# A nanobody against a bacterial DUF2958 protein

The target is a bacterial DUF2958 domain-containing protein. Its site spans strands with hydrophobic side chains, a neighboring helix and loops bearing acidic residues.

Target sequence: MSMRTTDPAFDLMPREIREAIPALYAQDGKGDEATVYVKFFLPATSWTWYATEFDPEDGIFFGLVVGHETELGNFALAELQQVSRYSGAILVERDLYFTPKTLAEVRRELAGQR

Starting nanobody (VHH): QVQLQESGGGLVQAGGSLRLSCAASGSDISKYDVGWYRQAPGKQRELVAHSLTRGYIYYADSVKGRFTISRDNAKNTVYLQMNSLKPEDTAVYYCNAEGYSEGFPRERYWGQGTQVTVSS

A model of the two together, with the target as the first chain:
């Protein structure tokens, strides 16, 4: 495991996000109107995670996972923390410039990047 | 609807092993995140192991290195291999399946549970 720094991008779930993001299932039924509260990414790759919900007890997010495909689903905080273990030089980061927006807005931004 | 049925629990001496099975019916379990939870008397249900469809597997710290979750898609079944069992592992063990399809509410299913009792 590479050493974590004091860089805020490596604090994936700071207090303000933990307090703002709703519990798992809380946005079920909203579809693309669900709000994304945080974006994570693996630098030098296309892998990106947009979280709409989080269960602090189990460490499970729900949100949009952009990788080989773009799909809604669950992903784990511990999973993100382990993604770059063997390289040490590249770790999952929180996008410090991301501001909350709907899944619809995220999808439009992704489509514009193609 | 998915139905989940656990089996394989029982009484075992400390240091022993058990394999729990979770037989699914009504849908293909390979499309679901699956997990094993446990609940001891007077305690909250806790996550023991989780297998996400994207291939990520989680274990609680208390069981890492001793328990293994796996799938047999041909049998539509999820397993929990429990080795080096301790009295602290005594609980009712529940299988869980969670799924999402675009345009539909999220699905969440629980089995009825199977008792595991570890004697000293």
């Amino acid at each position: 495991m590479s050493m974590r720094t004091t860089d805020p991008a490596f604090d994936l779930m700071p207090r303000e996000i933990r307090e703002a993001i709703p519990a798992l299932y809380a946005q079920d039924g909203k579809g693309d109107e669900a709000t994304v509260y945080v974006k994570f990414f693996l630098p030098a790759t296309s892998w990106t995670w947009y979280a709409t919900e989080f269960d602090p007890e189990d460490g499970i997010f729900f949100g949009l996972v952009v990788g080989h495909e773009t799909e809604l689903g669950n992903f784990a905080l511990a999973e993100l923390q382990q993604v770059s273990r063997y390289s040490g030089a590249i770790l999952v980061e929180r996008d410090l410039y991301f501001t909350p927006k709907t899944l619809a807005e995220v999808r439009r931004e992704l489509a514009g990047q193609r | 609807q998915v139905q989940l049925q656990e089996s394989g629990g029982g009484l075992v001496q400390a240091g022993g092993s058990l394999r729990l099975s979770c037989a699914a019916s009504g849908s293909d379990i390979s499309k679901y995140d699956v997990g094993w939870y446990r609940q001891a008397p007077g305690k909250q249900r806790e996550l023991v192991a989780h297998s996400l469809t994207r291939g990520y597997i989680y274990y609680a710290d208390s069981v890492k290195g001793r328990f293994t979750i796996s799938r047999d898609n041909a049998k539509n079944t999820v397993y929990l291999q429990m080795n080096s069992l301790k009295p602290e592992d005594t609980a009712v063990y529940y299988c869980n399946a969670e799924g999402y399809s675009e345009g539909f509410p999220r699905e969440r299913y629980w089995g009825q549970g199977t008792q595991v009792t570890v004697s000293s």

Every structure here is predicted, and every outcome comes from comparing calculations, not measurements. Numbering is sequential along each chain, and residues belong to the nanobody unless marked as the target's. Each mutant is made from, and compared with, the best design so far, called the reference.

## CDR3 and the target's aromatic residues

What does Y100->L/P105->L do?

Result: The pair is predicted to be neutral. In CDR3, the third binding loop, leucine 100 rests against target F62 and L72 as tyrosine did, suggesting that the ring is dispensable. L105 sits more firmly on target D28 than proline did, while H50 loses target I60.

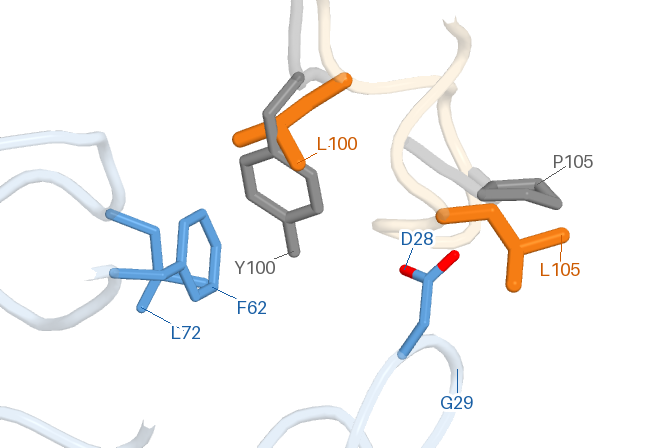
Y100->L/P105->L near target D28, G29, F62 and L72, with old side chains gray, new ones orange and target residues blue. Each close-up shows one of several predicted models, with close polar atoms joined by dashes; the discussion ignores those that don't recur across predictions.

How does E98->K/P105->L compare?

Result: The score is essentially unchanged. Position 98 reverses charge and trades its hydrogen bond to target Y25 for packing. L105 settles against target D28 and framework Y37 against target D58, without a net gain.

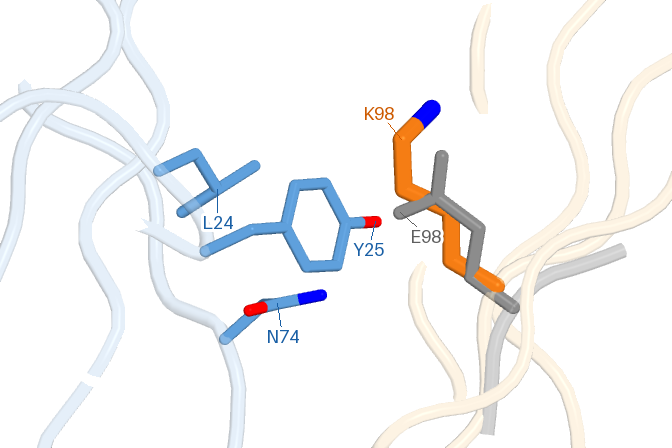
E98->K beside target L24, Y25 and N74.

## CDR2 and CDR3 across the strands and helix

What follows from L52->I/Y56->G/R106->F?

Result: This mutant is far inferior by the score, and cannot be placed reliably. In the reference, L52 meets target F75, Y56 covers the start of the target helix, and R106 forms salt bridges with target D28 and E53. Losing the tyrosine ring or the charge could each be costly.

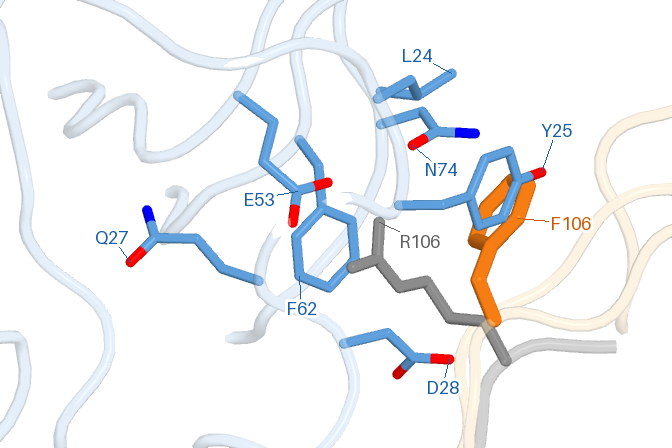
R106->F, overlaid on the reference pose, with target L24, Y25, Q27, D28, E53, F62 and N74.

What is the effect of R54->K/R106->K?

Result: Binding is predicted to weaken greatly, and no dependable pose emerges. In the reference, R54 pairs with target E79, and both arginines hydrogen-bond to the target backbone and lie against aromatic rings. Lysine keeps the charge, so arginine's flat, hydrogen-bonding guanidinium group probably matters at one or both positions.

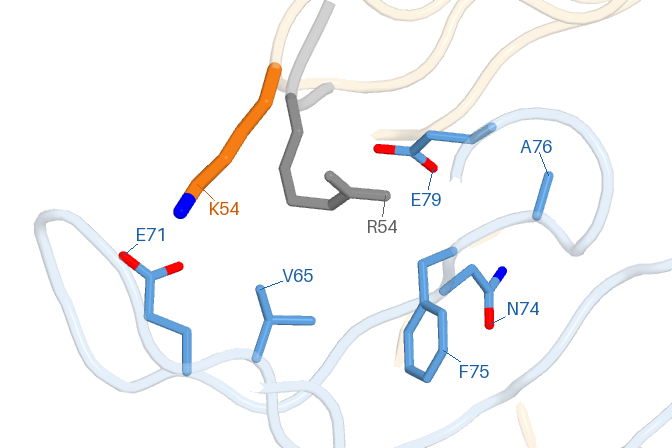
R54->K, overlaid on the reference pose, with target V65, E71, N74, F75, A76 and E79.

How does L52->S/Y100->F fare?

Result: The calculation disfavors it. F100 keeps tyrosine's contacts, but the small, polar S52 loses target F75. The nanobody shifts, D33 and R54 lose their hydrogen bonds to target N74, and H50 leaves target I60. Serine is the likelier cause, though it is not tested alone.

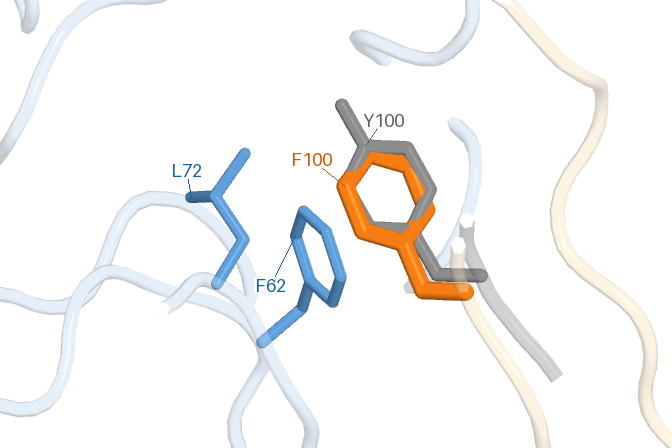
Y100->F with target F62 and L72.

What happens with L52->T/Y56->F/E98->Y?

Result: The combination is computed to be unfavorable. In a shifted pose, T52 and R54 lose target F75, and F56 retains only target E79. The bulky Y98 spreads over target L24, Y25 and N74, while D33 loses its hydrogen bond to that asparagine.

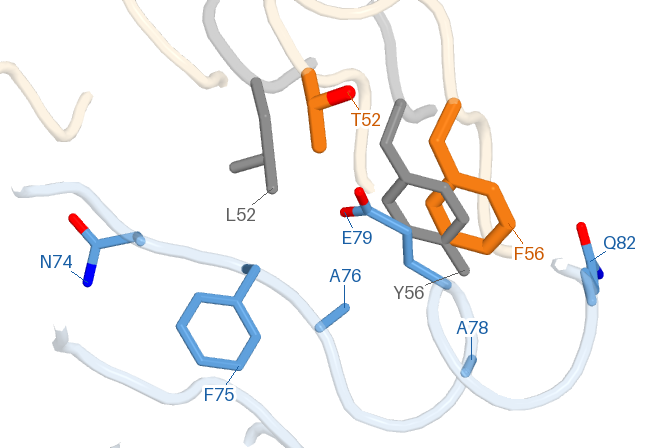
Y56->F/L52->T with target N74, F75, A76, A78, E79 and Q82.

Where does R54->L/Y100->T/R106->S stand?

Result: It is predicted to be strongly deleterious. No trustworthy pose is available, but leucine and serine cannot make the arginines' salt bridges, and threonine offers less surface to target F62 and L72. Their separate costs are unknown.

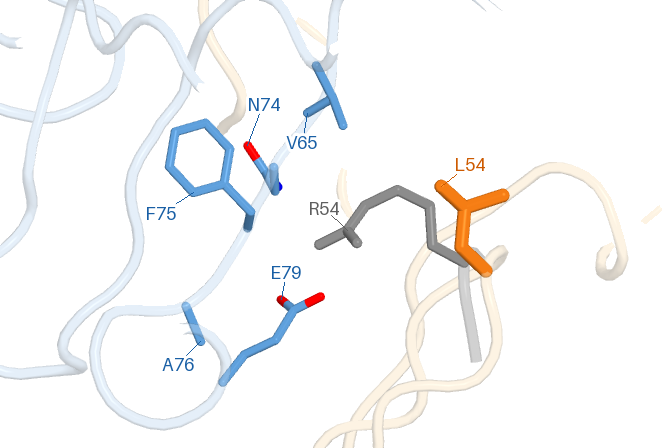
R54->L, overlaid on the reference pose, with target V65, N74, F75, A76 and E79.

What does Y56->F/E98->Y/P105->L do?

Result: The calculation strongly disfavors this mutant. F56 keeps tyrosine's contacts and adds target Q82, while L105 only grazes target D28. Y98 again lies against target N74 and D33 again loses its hydrogen bond there, hinting that a ring at 98 displaces it.

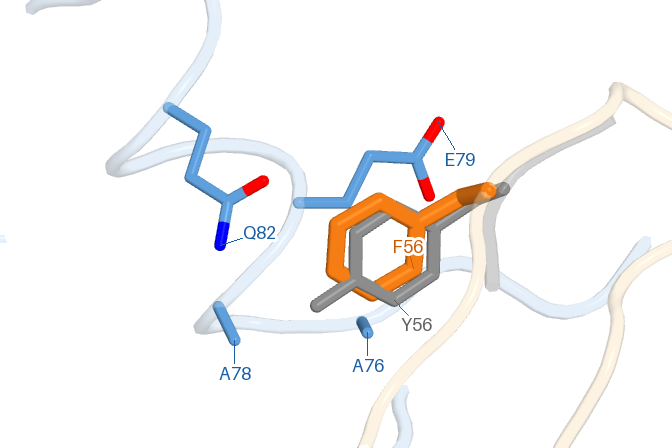
Y56->F with target A76, A78, E79 and Q82.

How does Y56->D/Y100->V compare?

Result: It is far inferior by the score, and its placement is uncertain. Aspartate would replace a packing ring with a negative charge beside target E79, and valine may be too short to reach target F62. Either could contribute.

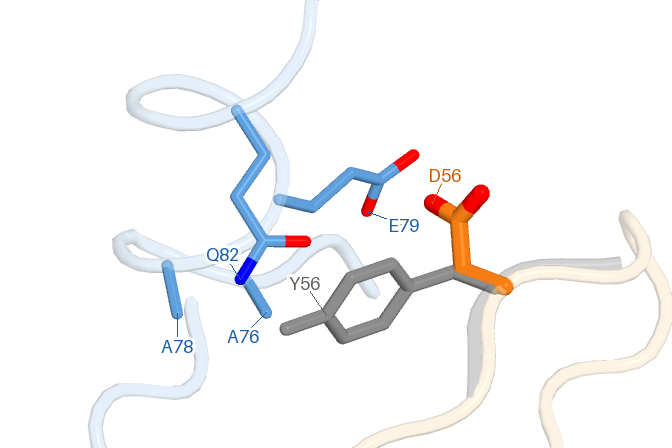
Y56->D, overlaid on the reference pose, with target A76, A78, E79 and Q82.

What follows from Y56->F/E98->K/Y100->L?

Result: This mutant is predicted to strengthen binding and becomes the reference. F56 extends its packing to target Q82, and Y37 meets target D58. Yet K98 only brushes target L24, Y25 and N74, giving up glutamate's hydrogen bond, and L100 has no stable contact. The contacts do not fully explain the gain.

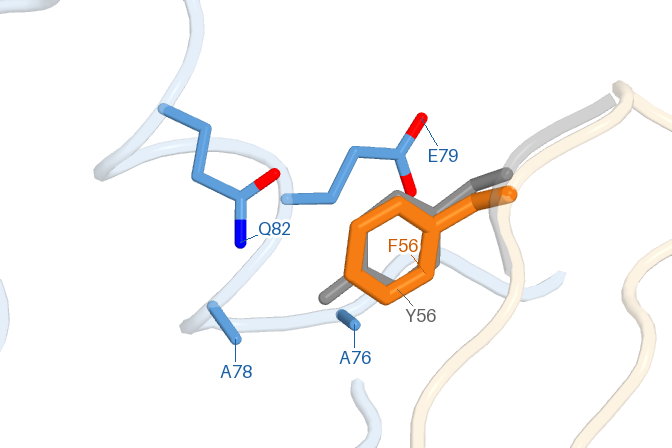
Y56->F beside target A76, A78, E79 and Q82.

## CDR3, CDR1 and the loop around target D28

What is the effect of S101->G/P105->L?

Result: The pair is computed to be favorable and is carried forward. Glycine gives up serine's packing and backbone hydrogen bond with target L72, while L105 rests on target D28, which proline hardly reached. Earlier mutants containing L105 show no gain, so glycine's flexibility or the new background may matter.

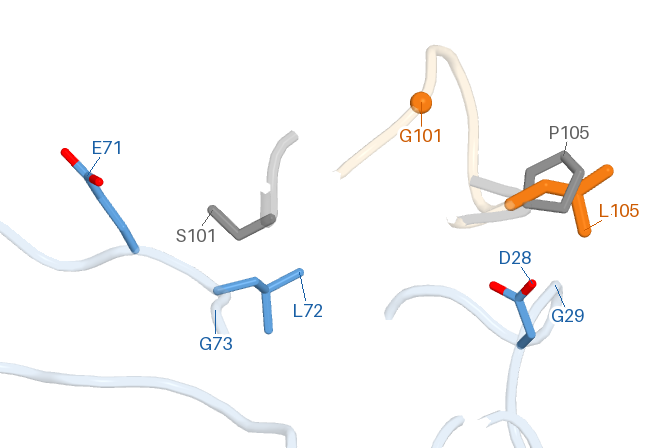
S101->G/P105->L with target D28, G29, E71, L72 and G73.

How does D33->E/L105->I fare?

Result: Binding is predicted to weaken. In CDR1, the longer E33 keeps the hydrogen bond to target N74 and adds packing. The beta-branched I105 merely skims target D28 and G29. That looser fit is a plausible cause, but E33 cannot be excluded.

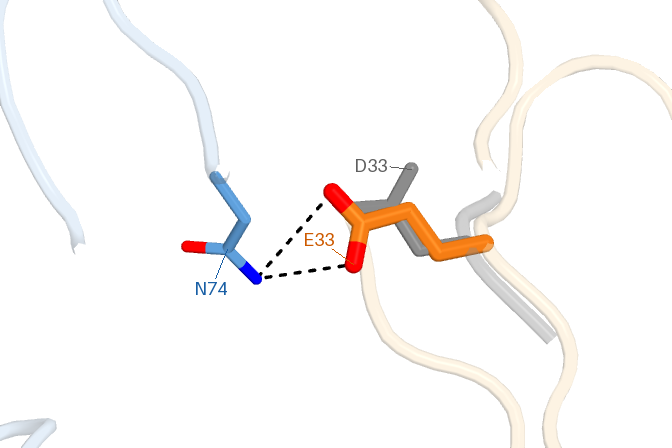
D33->E with target N74.

What happens with F104->D/E107->Y?

Result: These mutations are predicted to be strongly deleterious. D104 loses phenylalanine's contact with target G31, and Y107 gains only a faint touch on target Y25. K98 leaves target Y25 for a salt bridge with target D58, while target D28 loses its L105 packing and its backbone hydrogen bond with R106. The acidic target loop may repel the new aspartate.

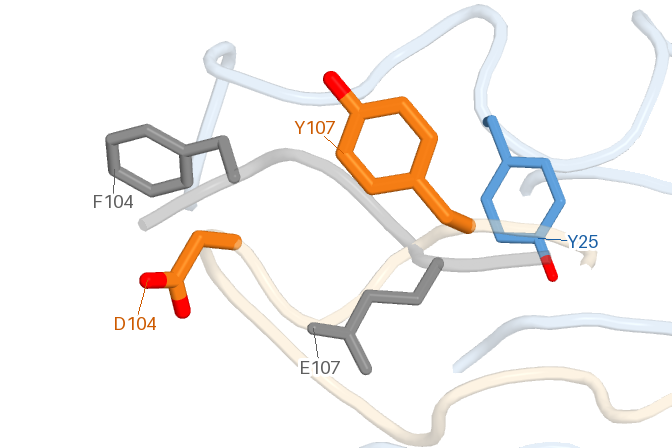
F104->D/E107->Y with target Y25, the reference nanobody overlaid on the new pose.

What does F104->R do?

Result: This mutation is predicted to be beneficial and joins the reference. Packing on target G31 gives way to a hydrogen bond with the backbone of target G29. A long, positive hydrogen-bond donor appears to suit this acidic loop.

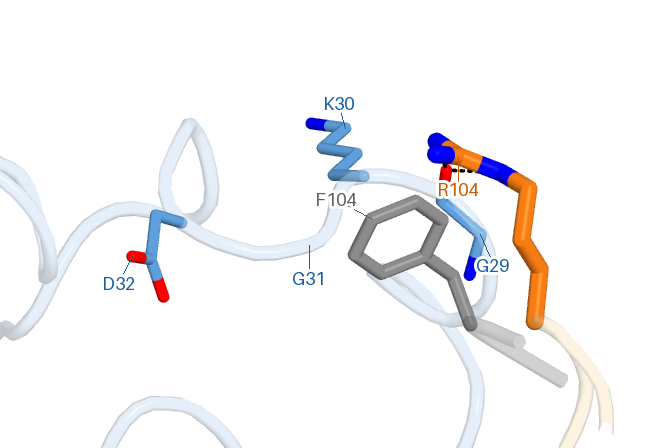
F104->R with target G29, K30, G31 and D32.

## Packing positions in CDR2 and CDR3

Where does H50->W/L105->F stand?

Result: It is about equal by the score, so the reference stays. W50 lies on target I60 as histidine did, and F105 keeps target D28 while adding target G29. The larger rings seem tolerated, with no joint advantage.

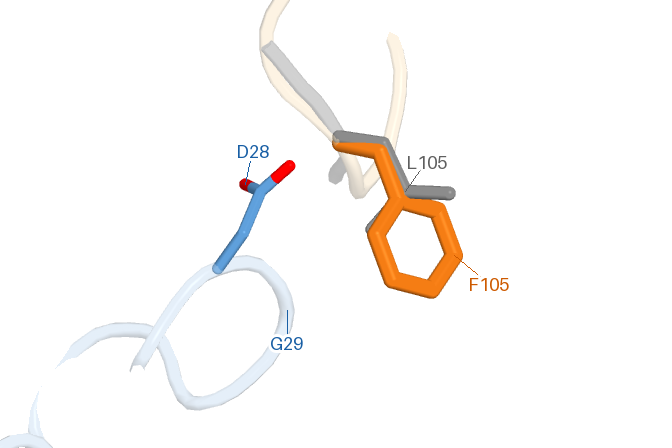
L105->F with target D28 and G29.

How does F56->N compare?

Result: The mutation is computed to be highly unfavorable. Asparagine hydrogen-bonds to target E79 but gives up the ring's packing across target A76, A78, E79 and Q82. The nanobody shifts, pulling L47 off target D58 and H50 off target I60. New polar contacts, including a salt bridge from R45 to target E57, apparently cannot compensate.

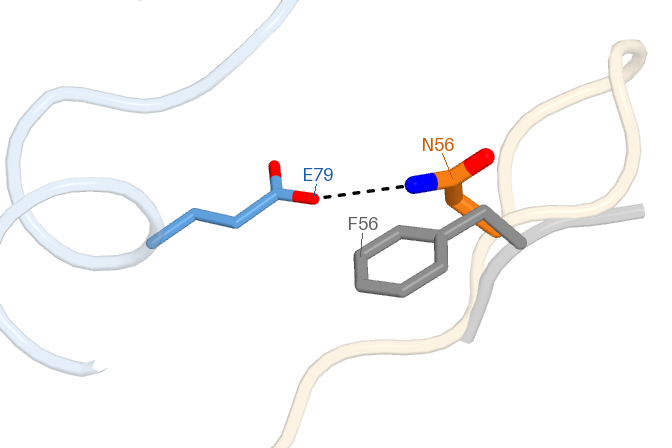
F56->N with target E79, the reference nanobody overlaid on the new pose.

## The whole interface

The best design carries Y56->F/E98->K/Y100->L/S101->G/F104->R/P105->L. It is far superior to the start by the score, and its interface is predicted with confidence.

Final sequence: QVQLQESGGGLVQAGGSLRLSCAASGSDISKYDVGWYRQAPGKQRELVAHSLTRGFIYYADSVKGRFTISRDNAKNTVYLQMNSLKPEDTAVYYCNAKGLGEGRLRERYWGQGTQVTVSS

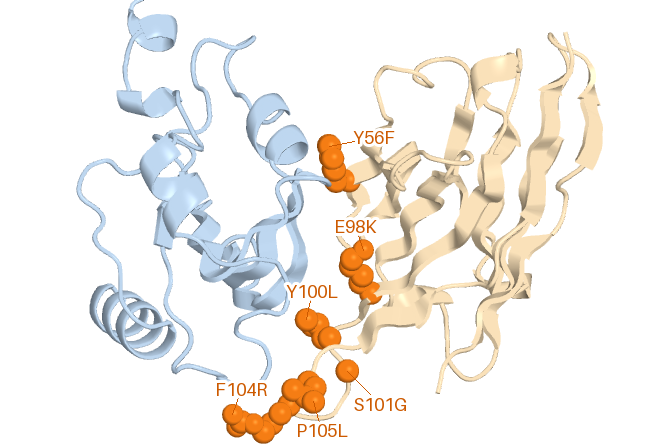
The final complex, with the target pale blue, the nanobody pale orange and side chains that differ from the start as orange spheres.

The predictions favor arginines where the target offers acidic side chains and accessible backbone. R54 engages target N74, F75 and E79, R106 bridges target D28 and E53 while lying against target Y25 and F62, and R104 reaches target G29. Of these, only R104 is tested alone.

They also favor an aromatic ring at 56 against the target helix, leucine at 52 on target F75, and an intact hydrogen bond from D33 to target N74. Around these, H50 covers target I60, and framework Y37 and L47 meet target D58. K98, L100, G101 and L105 are favored as parts of combinations.

The clearest thing to avoid is a small polar residue at 56. With less certainty, because the mutations come in groups, the predictions also disfavor replacing R54 or R106, even with lysine, or introducing a small polar residue at 52, tyrosine at 98 or aspartate at 104.